# Substitutions in a minibinder for a colicin D domain-containing protein

The target is a colicin D domain-containing protein from Mycobacteriales.

Target sequence: MIDEVPLQTDLRQIEEKYSQHAEDFGVTDPRGRAGFGNFDRALKQFVDDPATMHIQGTFRGQPAILNYNPDSGLCVIQKPDGTFISGWKLSPEQTHNVLTRGSL

Starting binder: QSAIIKKNSSSSPDLRIIIAVGPNISEEDAKKIAELRAKSKKKGLREALEFLEKLIKEYKNKDIALAIRFKGKWKLARTGKEIIELLKEVIKEQ

This is the structural model for those sequences.
């Protein structure tokens, strides 16, 4: 495990992932500026949470940081430079892969 | 193919244990880990942690991951050495 790397988000990626994943992080606003802002804040709060593990690993074969909290089952994935990739609630198989191999 | 064996602390939200076993673990060793979970329900957490430490030392298997929530943070160990070191730290503070 490593120290937290601040999550860096951009609006295009937030918009792209919103419809599929925002609800996992408790964001139920209609798609729009307020919802995107709430999703951005929720993702950053999740990564900053002391109970979130920062796992140095891989995403689809590329170096990544897997920010995983076993209590919620949520994971936020970022590049090593902090750039937001995606996030969602892990399946049991995905959870196993993160814990044993550090990969998604 | 592989199994996650969760082991919760009694009532304390400060201590939770997740044991994940990889696909290379033998069925016999997986049964030993499952037996540990059953024993922890009947005994105190300190005794269960001490039993797990003994099992891991005897077992010498490297295909296990242990995640422990301890003092408000999750810690992860993937090697027998890391697991033993983490368990010793947790037991010392119990």
């Amino acid at each position: 495990m490593i120290d937290e790397v601040p999550l860096q988000t951009d609006l295009r990626q937030i918009e792209e992932k919103y419809s599929q994943h925002a609800e996992d992080f408790g964001v139920t606003d209609p798609r729009g500026r307020a919802g995107f802002g709430n999703f951005d804040r929720a993702l950053k709060q999740f990564v900053d949470d002391p109970a979130t593990m920062h796992i140095q690993g891989t995403f689809r074969g590329q170096p990544a940081i897997l920010n995983y909290n076993p209590d919620s089952g949520l994971c936020v994935i970022q590049k090593p430079d902090g750039t937001f990739i995606s996030g969602w609630k892990l399946s049991p198989e995905q959870t196993h892969n993160v814990l044993t191999r550090g990969s998604l | 193919q592989s199994a996650i064996i969760k082991k919760n602390s009694s009532s304390s939200p400060d201590l939770r244990i997740i044991i994940a076993v990889g696909p290379n673990i033998s069925e016999e060793d997986a049964k030993k880990i499952a037996e540990l979970r059953a024993k922890s329900k009947k005994k105190g957490l300190r005794e269960a942690l001490e039993f797990l430490e003994k099992l891991i030392k005897e077992y010498k298997n490297k295909d296990i991951a242990l995640a422990i929530r301890f003092k408000g943070k999750w810690k992860l160990a993937r090697t027998g050495k890391e697991i033993i070191e983490l368990l010793k730290e947790v037991i010392k503070e119990q």

All structures and binding changes here are computational predictions, not laboratory measurements.

## Round 1: R69A+K75V+L76Y

The starting binder is the first reference. Its R69, on strand 3, forms a salt bridge with target D71. On strand 4, K75 grazes target M1 and M53, and L76 rests against M1 and I55.

Built from the reference, the R69A+K75V+L76Y variant is predicted to be a far weaker binder. It has no reliable pose. Alanine cannot keep the charge pair, and tyrosine may fit the hydrophobic patch poorly.

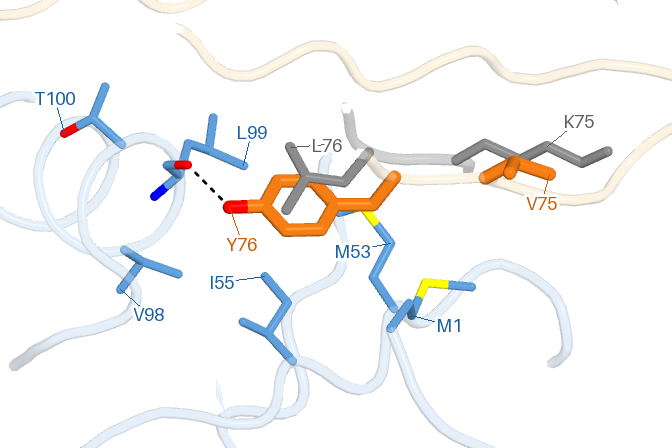
Binder L76Y and K75V near target M1, M53 and I55, with old side chains gray, new ones orange and target residues blue. Throughout, dashed lines are the polar contacts of just the one model drawn; the discussion ignores those that don't recur across predictions.

## Round 2: A20R+R78P

Binder A20, on strand 2, lies against target L99. Loop residue R78 hydrogen-bonds to the backbone of target V98 and L99.

With A20R+R78P, the binder is expected to bind much less strongly, and its placement becomes uncertain. A long, charged arginine probably suits the leucine contact badly, while proline cannot donate hydrogen bonds.

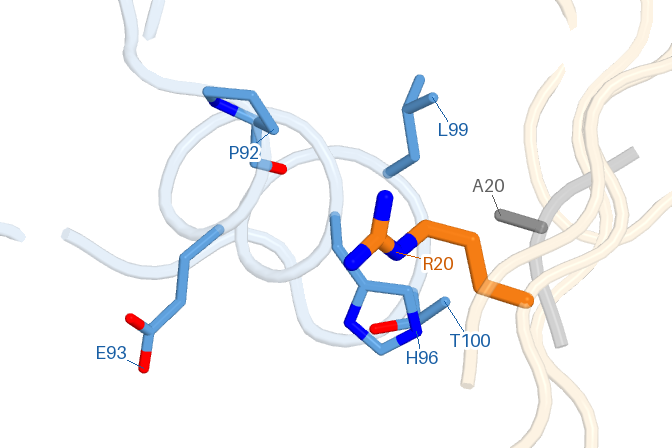
Binder A20R, overlaid on the reference pose, near target H96, L99 and T100.

## Round 3: A20L+R69A

In the reference, A20 meets target L99 and R69 pairs with target D71.

Carrying A20L+R69A, the binder is predicted to attach far less firmly. No dependable pose emerges. Leucine matches L99 chemically but may be too large, and losing the salt bridge could also be responsible.

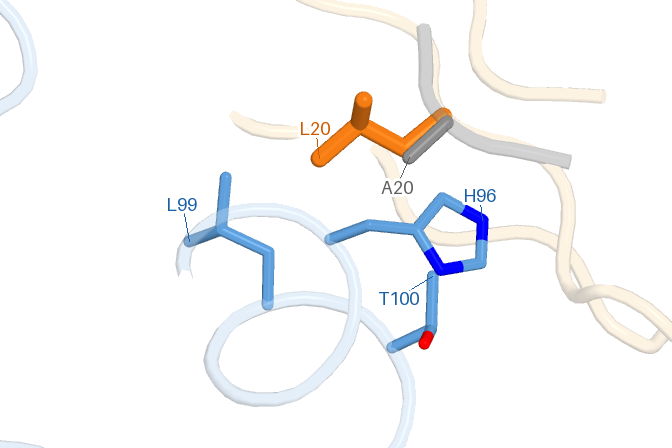
Binder A20L near target H96, L99 and T100.

## Round 4: R16L+I18S

On binder strand 2, R16 forms another salt bridge with target D71, and I18 leans on target P70.

Owing to R16L+I18S, the modelled complex weakens greatly. L16 makes no steady contact, although S18 still meets P70. The binder shifts, gaining contacts through D63, A67 and R78 but losing those of S2, I4 and V21 with the target helix at T95 and H96. The missing charge pair and reduced nonpolar surface are both plausible causes.

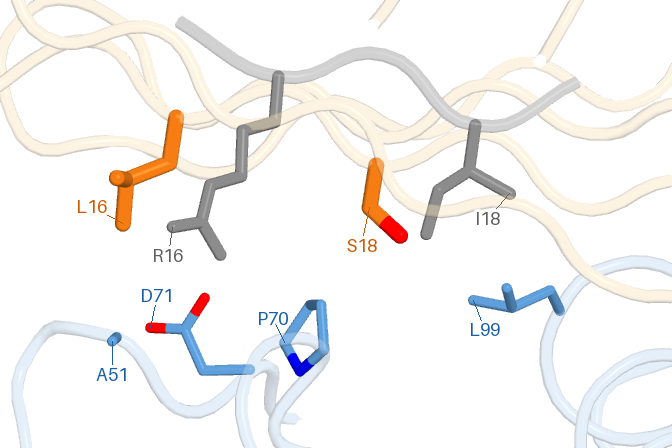
Binder I18S and R16L near target P70 and D71.

## Round 5: A65S+W74I

Binder A65, on strand 3, sits against target L99 and T100. W74, on strand 4, covers target A51, M53, P70 and D71, and hydrogen-bonds to D71.

Carrying A65S+W74I, the binder is predicted to bind far worse than the reference. Its position is unresolved. Isoleucine lacks tryptophan's broad ring and hydrogen-bond donor, and serine may bring unwelcome polarity beside L99.

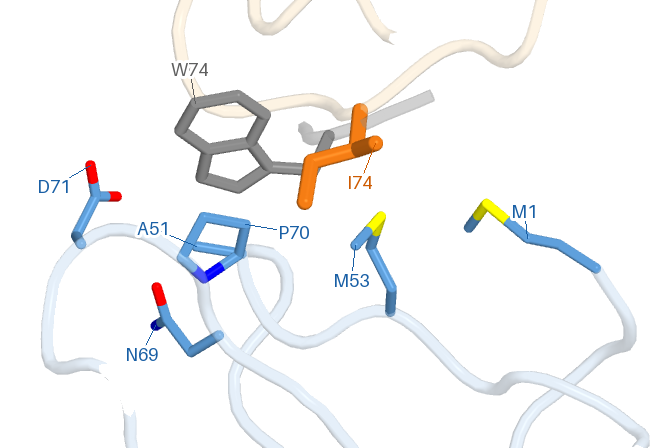
Binder W74I, overlaid on the reference pose, near target A51, M53, P70 and D71.

## Round 6: K73R+K75R

On strand 4, binder K73 contacts target P50, while K75 only brushes target M1 and M53.

The K73R+K75R variant is computed to be neither appreciably stronger nor weaker, so the reference stays. Both arginines touch those same residues lightly. Keeping the charge at such peripheral positions apparently changes little.

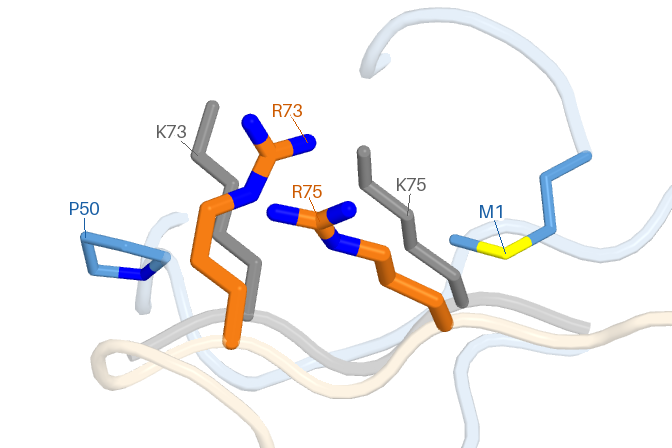
Binder K75R and K73R near target M1 and P50.

## Round 7: A3Y+G44A

Binder A3, in the N-terminal loop, grazes target H96. G44, in helix 2, has no steady target contact.

With A3Y+G44A, the binder is expected to bind more strongly, and it becomes the reference. Neither new residue holds a steady contact, but the pose shifts. Binder D63 gains a salt bridge with target R101. W74 reaches target M1 and trades its hydrogen bond to D71 for one to the A51 backbone. Binder S2 and I4 lose their contacts with H96 and T95, respectively. The benefit seems indirect; alanine may stabilize the helix, though neither substitution is tested alone.

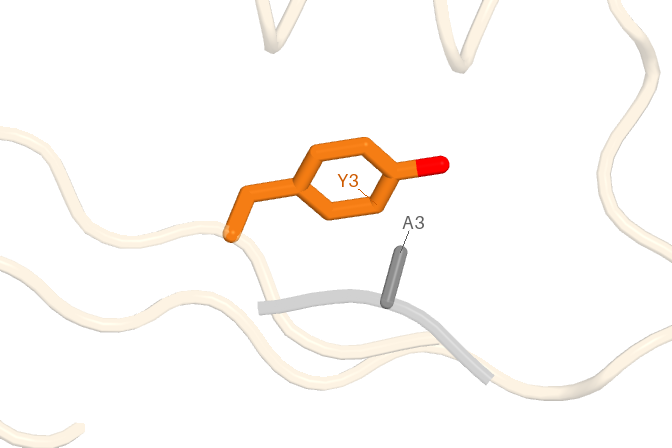
Binder A3Y, with the old binder overlaid on the new pose and no target residue close enough to draw.

## Round 8: A20Y+L76R

Binder A20 still meets target L99, and L76 now contacts target M1, M53 and I55.

Carrying A20Y+L76R, the binder is predicted to attach much less firmly, without a trustworthy pose. Tyrosine may crowd L99, and arginine would place a charge among three nonpolar side chains.

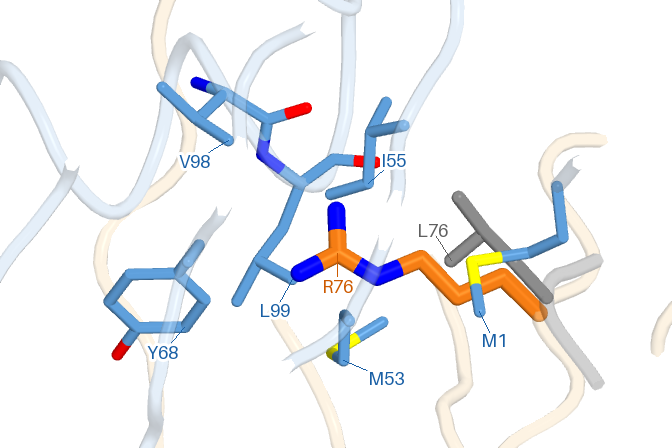
Binder L76R, overlaid on the reference pose, near target M1, M53 and I55.

## Round 9: A20L+D63E+W74F

Binder A20 touches target L99, and loop residue D63 pairs with target R101. W74 spans target M1, M53 and P70 while hydrogen-bonding to the A51 backbone.

Owing to A20L+D63E+W74F, the modelled complex weakens sharply, and the binder cannot be placed reliably. Glutamate keeps the charge, so likelier causes are bulk at position 20 or phenylalanine's smaller ring, which has no hydrogen-bond donor.

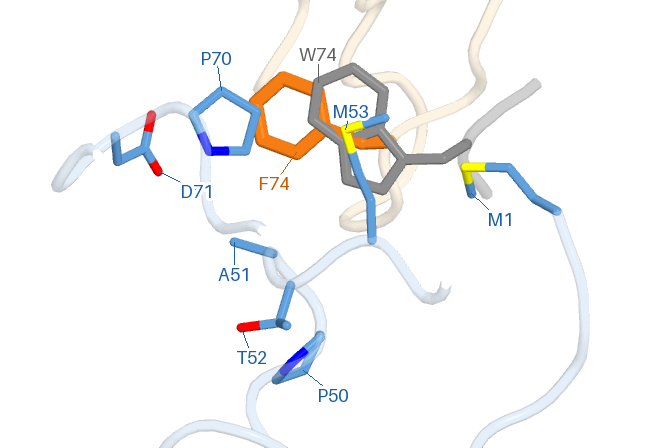
Binder W74F near target M1, A51, M53 and P70.

## Round 10: A65I+L76T

Binder A65 faces target L99 and T100, and L76 lies on target M1, M53 and I55.

Carrying A65I+L76T, the binder is expected to bind far worse than the reference. No convincing pose remains. Isoleucine may overfill the space at position 65, while the shorter, polar threonine may leave the hydrophobic patch uncovered.

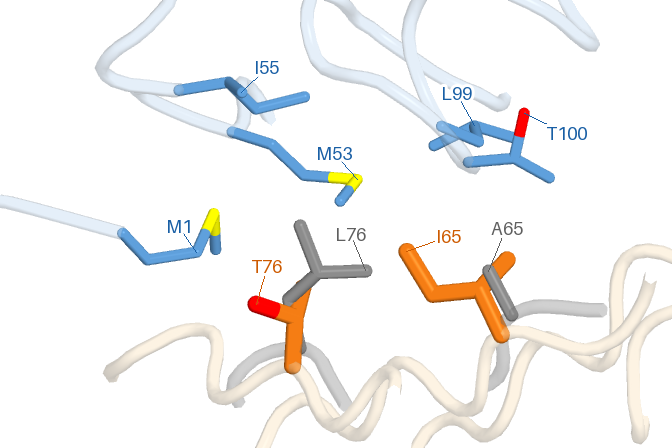
Binder L76T and A65I near target M1, M53, I55, L99 and T100.

## Round 11: K6Y+K42E+E89K

Binder K6 is on strand 1, K42 in helix 2 and E89 in helix 3. None steadily touches the target.

The K6Y+K42E+E89K variant is predicted to be the stronger binder and replaces the reference. The new residues also make no steady contact. However, binder Y3 now settles against target P92, E93 and H96, while V21 loses its backbone hydrogen bond to H96. The added aromatic contact may help, but how these substitutions produce it is unclear.

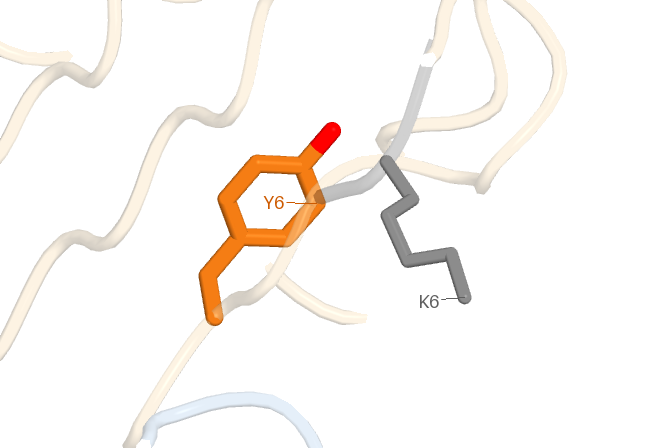
Binder K6Y, with the old binder overlaid on the new pose and no target residue within drawing range.

## Round 12: A20L+W74V

Binder A20 now touches target H96 as well as L99. W74 retains target M1, M53, P70 and its hydrogen bond to A51.

With A20L+W74V, the binder is computed to bind far less strongly, and its docking is uncertain. The pair probably adds bulk where space is tight and removes it where broad coverage is useful.

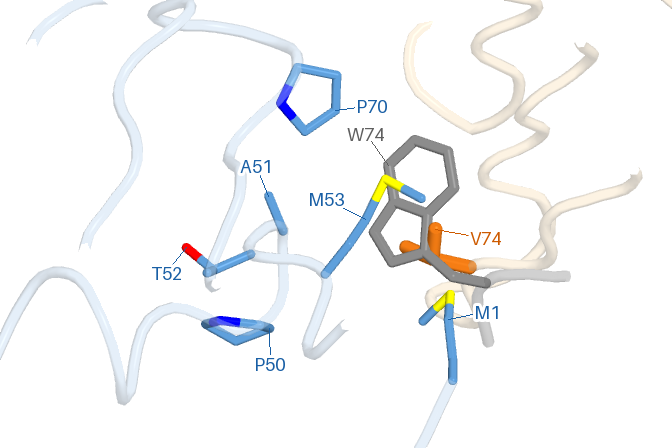
Binder W74V near target M1, A51, M53 and P70.

## Round 13: I5V+L76K

Binder I5, on strand 1, rests on target T95 and H96. L76 contacts target M53.

Carrying I5V+L76K, the binder is predicted to attach far less firmly. It finds no reliable pose. Valine removes only one carbon, so lysine's charge is the likelier problem. Every replacement tried at position 76 is more polar than leucine, although each has accompanying changes.

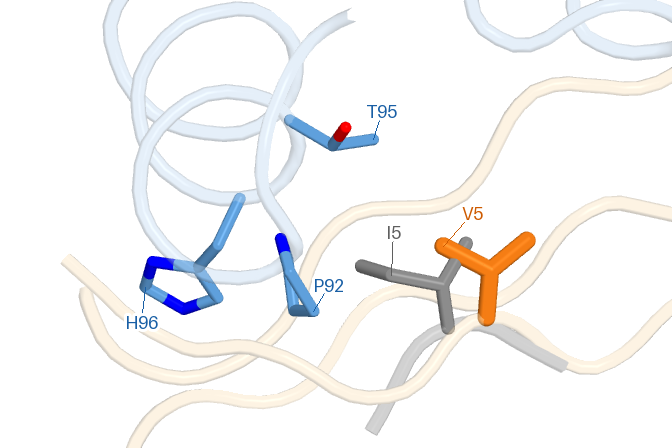
Binder I5V, overlaid on the reference pose, near target P92, T95 and H96.

## Round 14: Y3K+D63E+I64L

Binder Y3 lies across target P92, E93 and H96. D63 makes a backbone hydrogen bond with H96, and I64, on strand 3, skims target T100.

Owing to Y3K+D63E+I64L, the modelled complex weakens greatly. K3 keeps E93 and H96 but loses P92 and approaches the like-charged target R101. E63 keeps the hydrogen bond, presses against H96 and pairs with R101; L64 still skims T100. Elsewhere, binder V21 regains its hydrogen bond to H96, A20 leaves H96, and R69 loses a hydrogen bond to the target P50 backbone. Charge repulsion and the missing ring at position 3 offer the most plausible explanation.

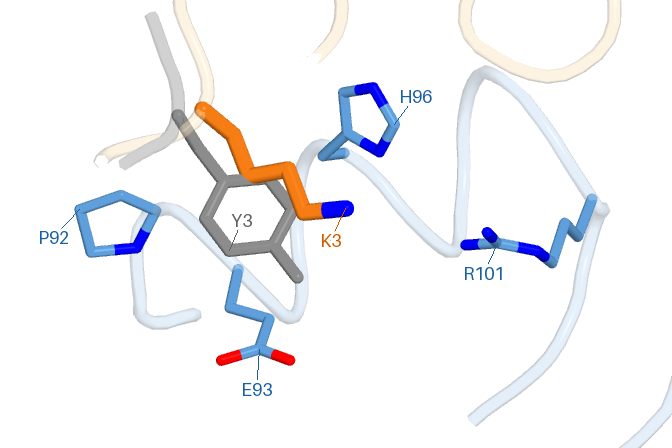
Binder Y3K near target P92, E93, H96 and R101.

## Round 15: V21I+P23A+R78K

Binder V21, on strand 2, and P23, in the following loop, both graze target H96. R78 touches target T100 and hydrogen-bonds to the V98 and L99 backbone.

Carrying V21I+P23A+R78K, the binder is predicted to bind much like the reference, which is retained. I21 still grazes H96, A23 has no steady contact, and K78 keeps T100 without the hydrogen bonds. Binder I5, K7 and R69 also lose interactions with target H96, P70 and P50, respectively. The contacts do not explain this tolerance, though lysine's positive charge may still suit the end of the target helix.

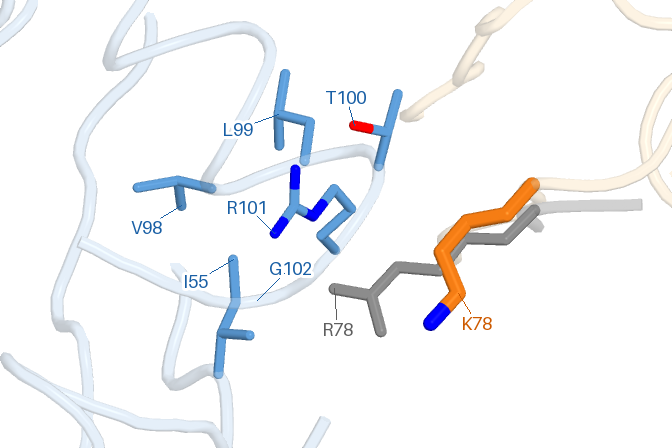
Binder R78K near target V98, L99 and T100.

## Round 16: I18V+K62P

Binder I18 leans on target P70. Loop residue K62 lightly touches target H96, T100 and R101.

The I18V+K62P variant is predicted to be the stronger binder and is carried forward. V18 keeps P70, P62 has no steady contact, and binder D63 now lies against H96. Proline may stiffen the loop, and it removes a positive charge near R101, but valine's contribution cannot be separated.

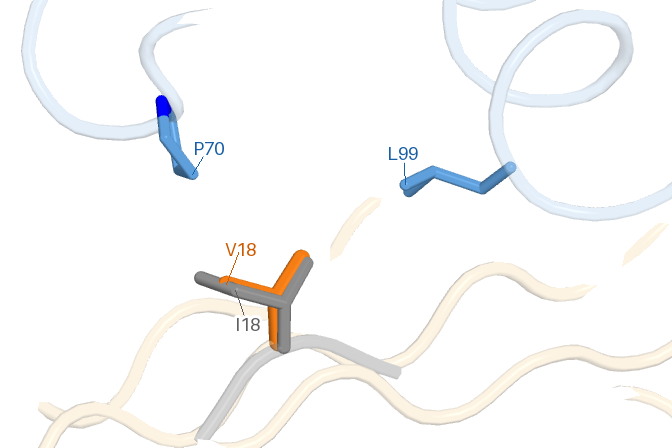
Binder I18V near target P70 and L99.

## Round 17: R16K+R78I

Binder R16 pairs with target D71, while R78 bonds to the backbone of target V98 and L99 and touches T100.

With R16K+R78I, the binder is expected to bind much less strongly, and no firm pose is found. Lysine keeps the charge at position 16 but has a shorter reach. Isoleucine, unlike the lysine tolerated at position 78, offers neither charge nor a side-chain donor, which may matter more.

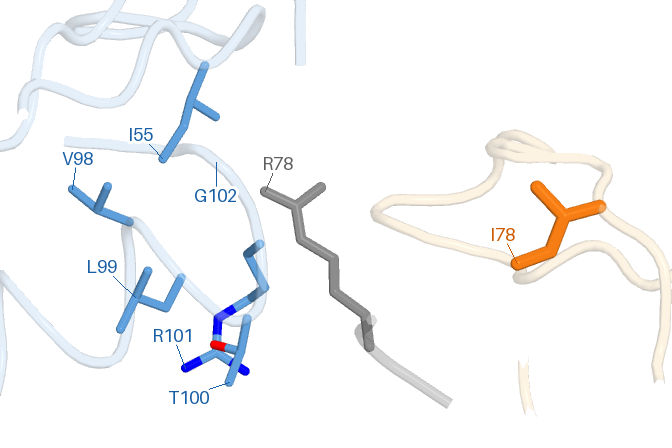
Binder R78I, overlaid on the reference pose, near target V98, L99 and T100.

## Round 18: K7T+R16F+R78Y

Binder K7, on strand 1, touches target P70 and hydrogen-bonds to its backbone. R16 pairs with target D71, and R78 engages target V98, L99 and T100.

Carrying K7T+R16F+R78Y, the binder is predicted to attach far less firmly, with its placement in doubt. Three long, positive side chains disappear together, probably weakening polar anchors on both sides of the site.

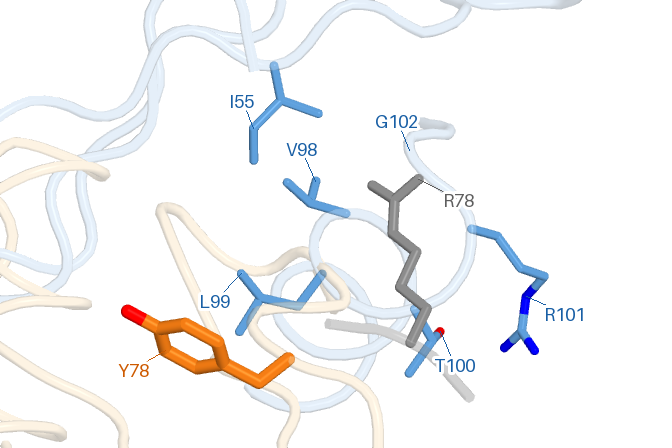
Binder R78Y, overlaid on the reference pose, near target V98, L99 and T100.

## Round 19: A65L+A67R+R78Y

On strand 3, binder A65 meets target L99 and T100, and A67 meets target M53. R78 bonds to the target V98 and L99 backbone.

Owing to A65L+A67R+R78Y, the modelled complex weakens greatly and has no dependable pose. Enlarging both alanines may push the sheet off the target, while tyrosine removes the charge at position 78.

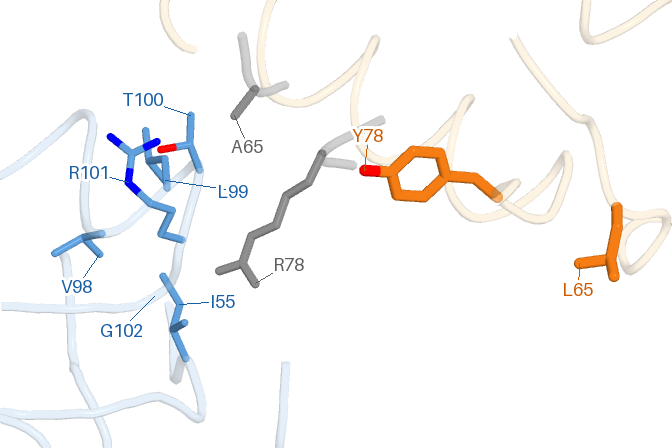
Binder R78Y and A65L, overlaid on the reference pose, near target V98, L99 and T100.

## The final design

The best design, from round 16, carries A3Y+K6Y+I18V+K42E+G44A+K62P+E89K. It is predicted to bind far better than the start, with a confidently modelled interface.

Final binder: QSYIIYKNSSSSPDLRIVIAVGPNISEEDAKKIAELRAKSKEKALREALEFLEKLIKEYKNPDIALAIRFKGKWKLARTGKEIIELLKKVIKEQ

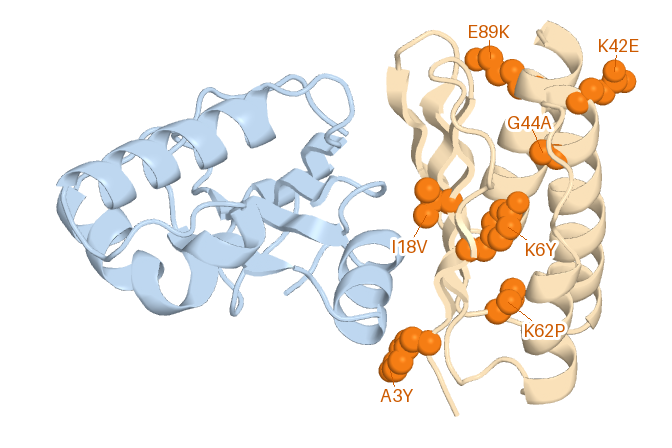
The final complex, with the target pale blue, the binder pale orange and side chains that differ from the start as orange spheres.

## What the target wants

Because every round combines substitutions, preferences at single positions remain inferences.

The predictions favor a sheet with small side chains at its center: binder A20 against target H96 and L99, A65 against L99 and T100, and A67 against M53. Larger nonpolar groups flank them. Binder W74 covers target M1, M53 and P70 and donates a hydrogen bond to the A51 backbone. Leucine is preferred at position 76, and valine suffices at 18. Binder Y3 and I5 cover the target helix around P92 and H96.

Polar interactions complete the modelled interface. Binder R16 pairs with target D71 and D63 with R101, while G22 and D63 make backbone hydrogen bonds with H96. Binder K7, R69 and R78 reach the target backbone at P70, P50 and V98/L99, respectively; lysine appears tolerable at 78.

The predictions disfavor enlarging the central alanines, shrinking W74, making position 76 polar, removing the positive charge at 16, 69 or 78, and placing lysine at position 3 near target R101. They favor preserving this core and varying its edges and the supporting scaffold.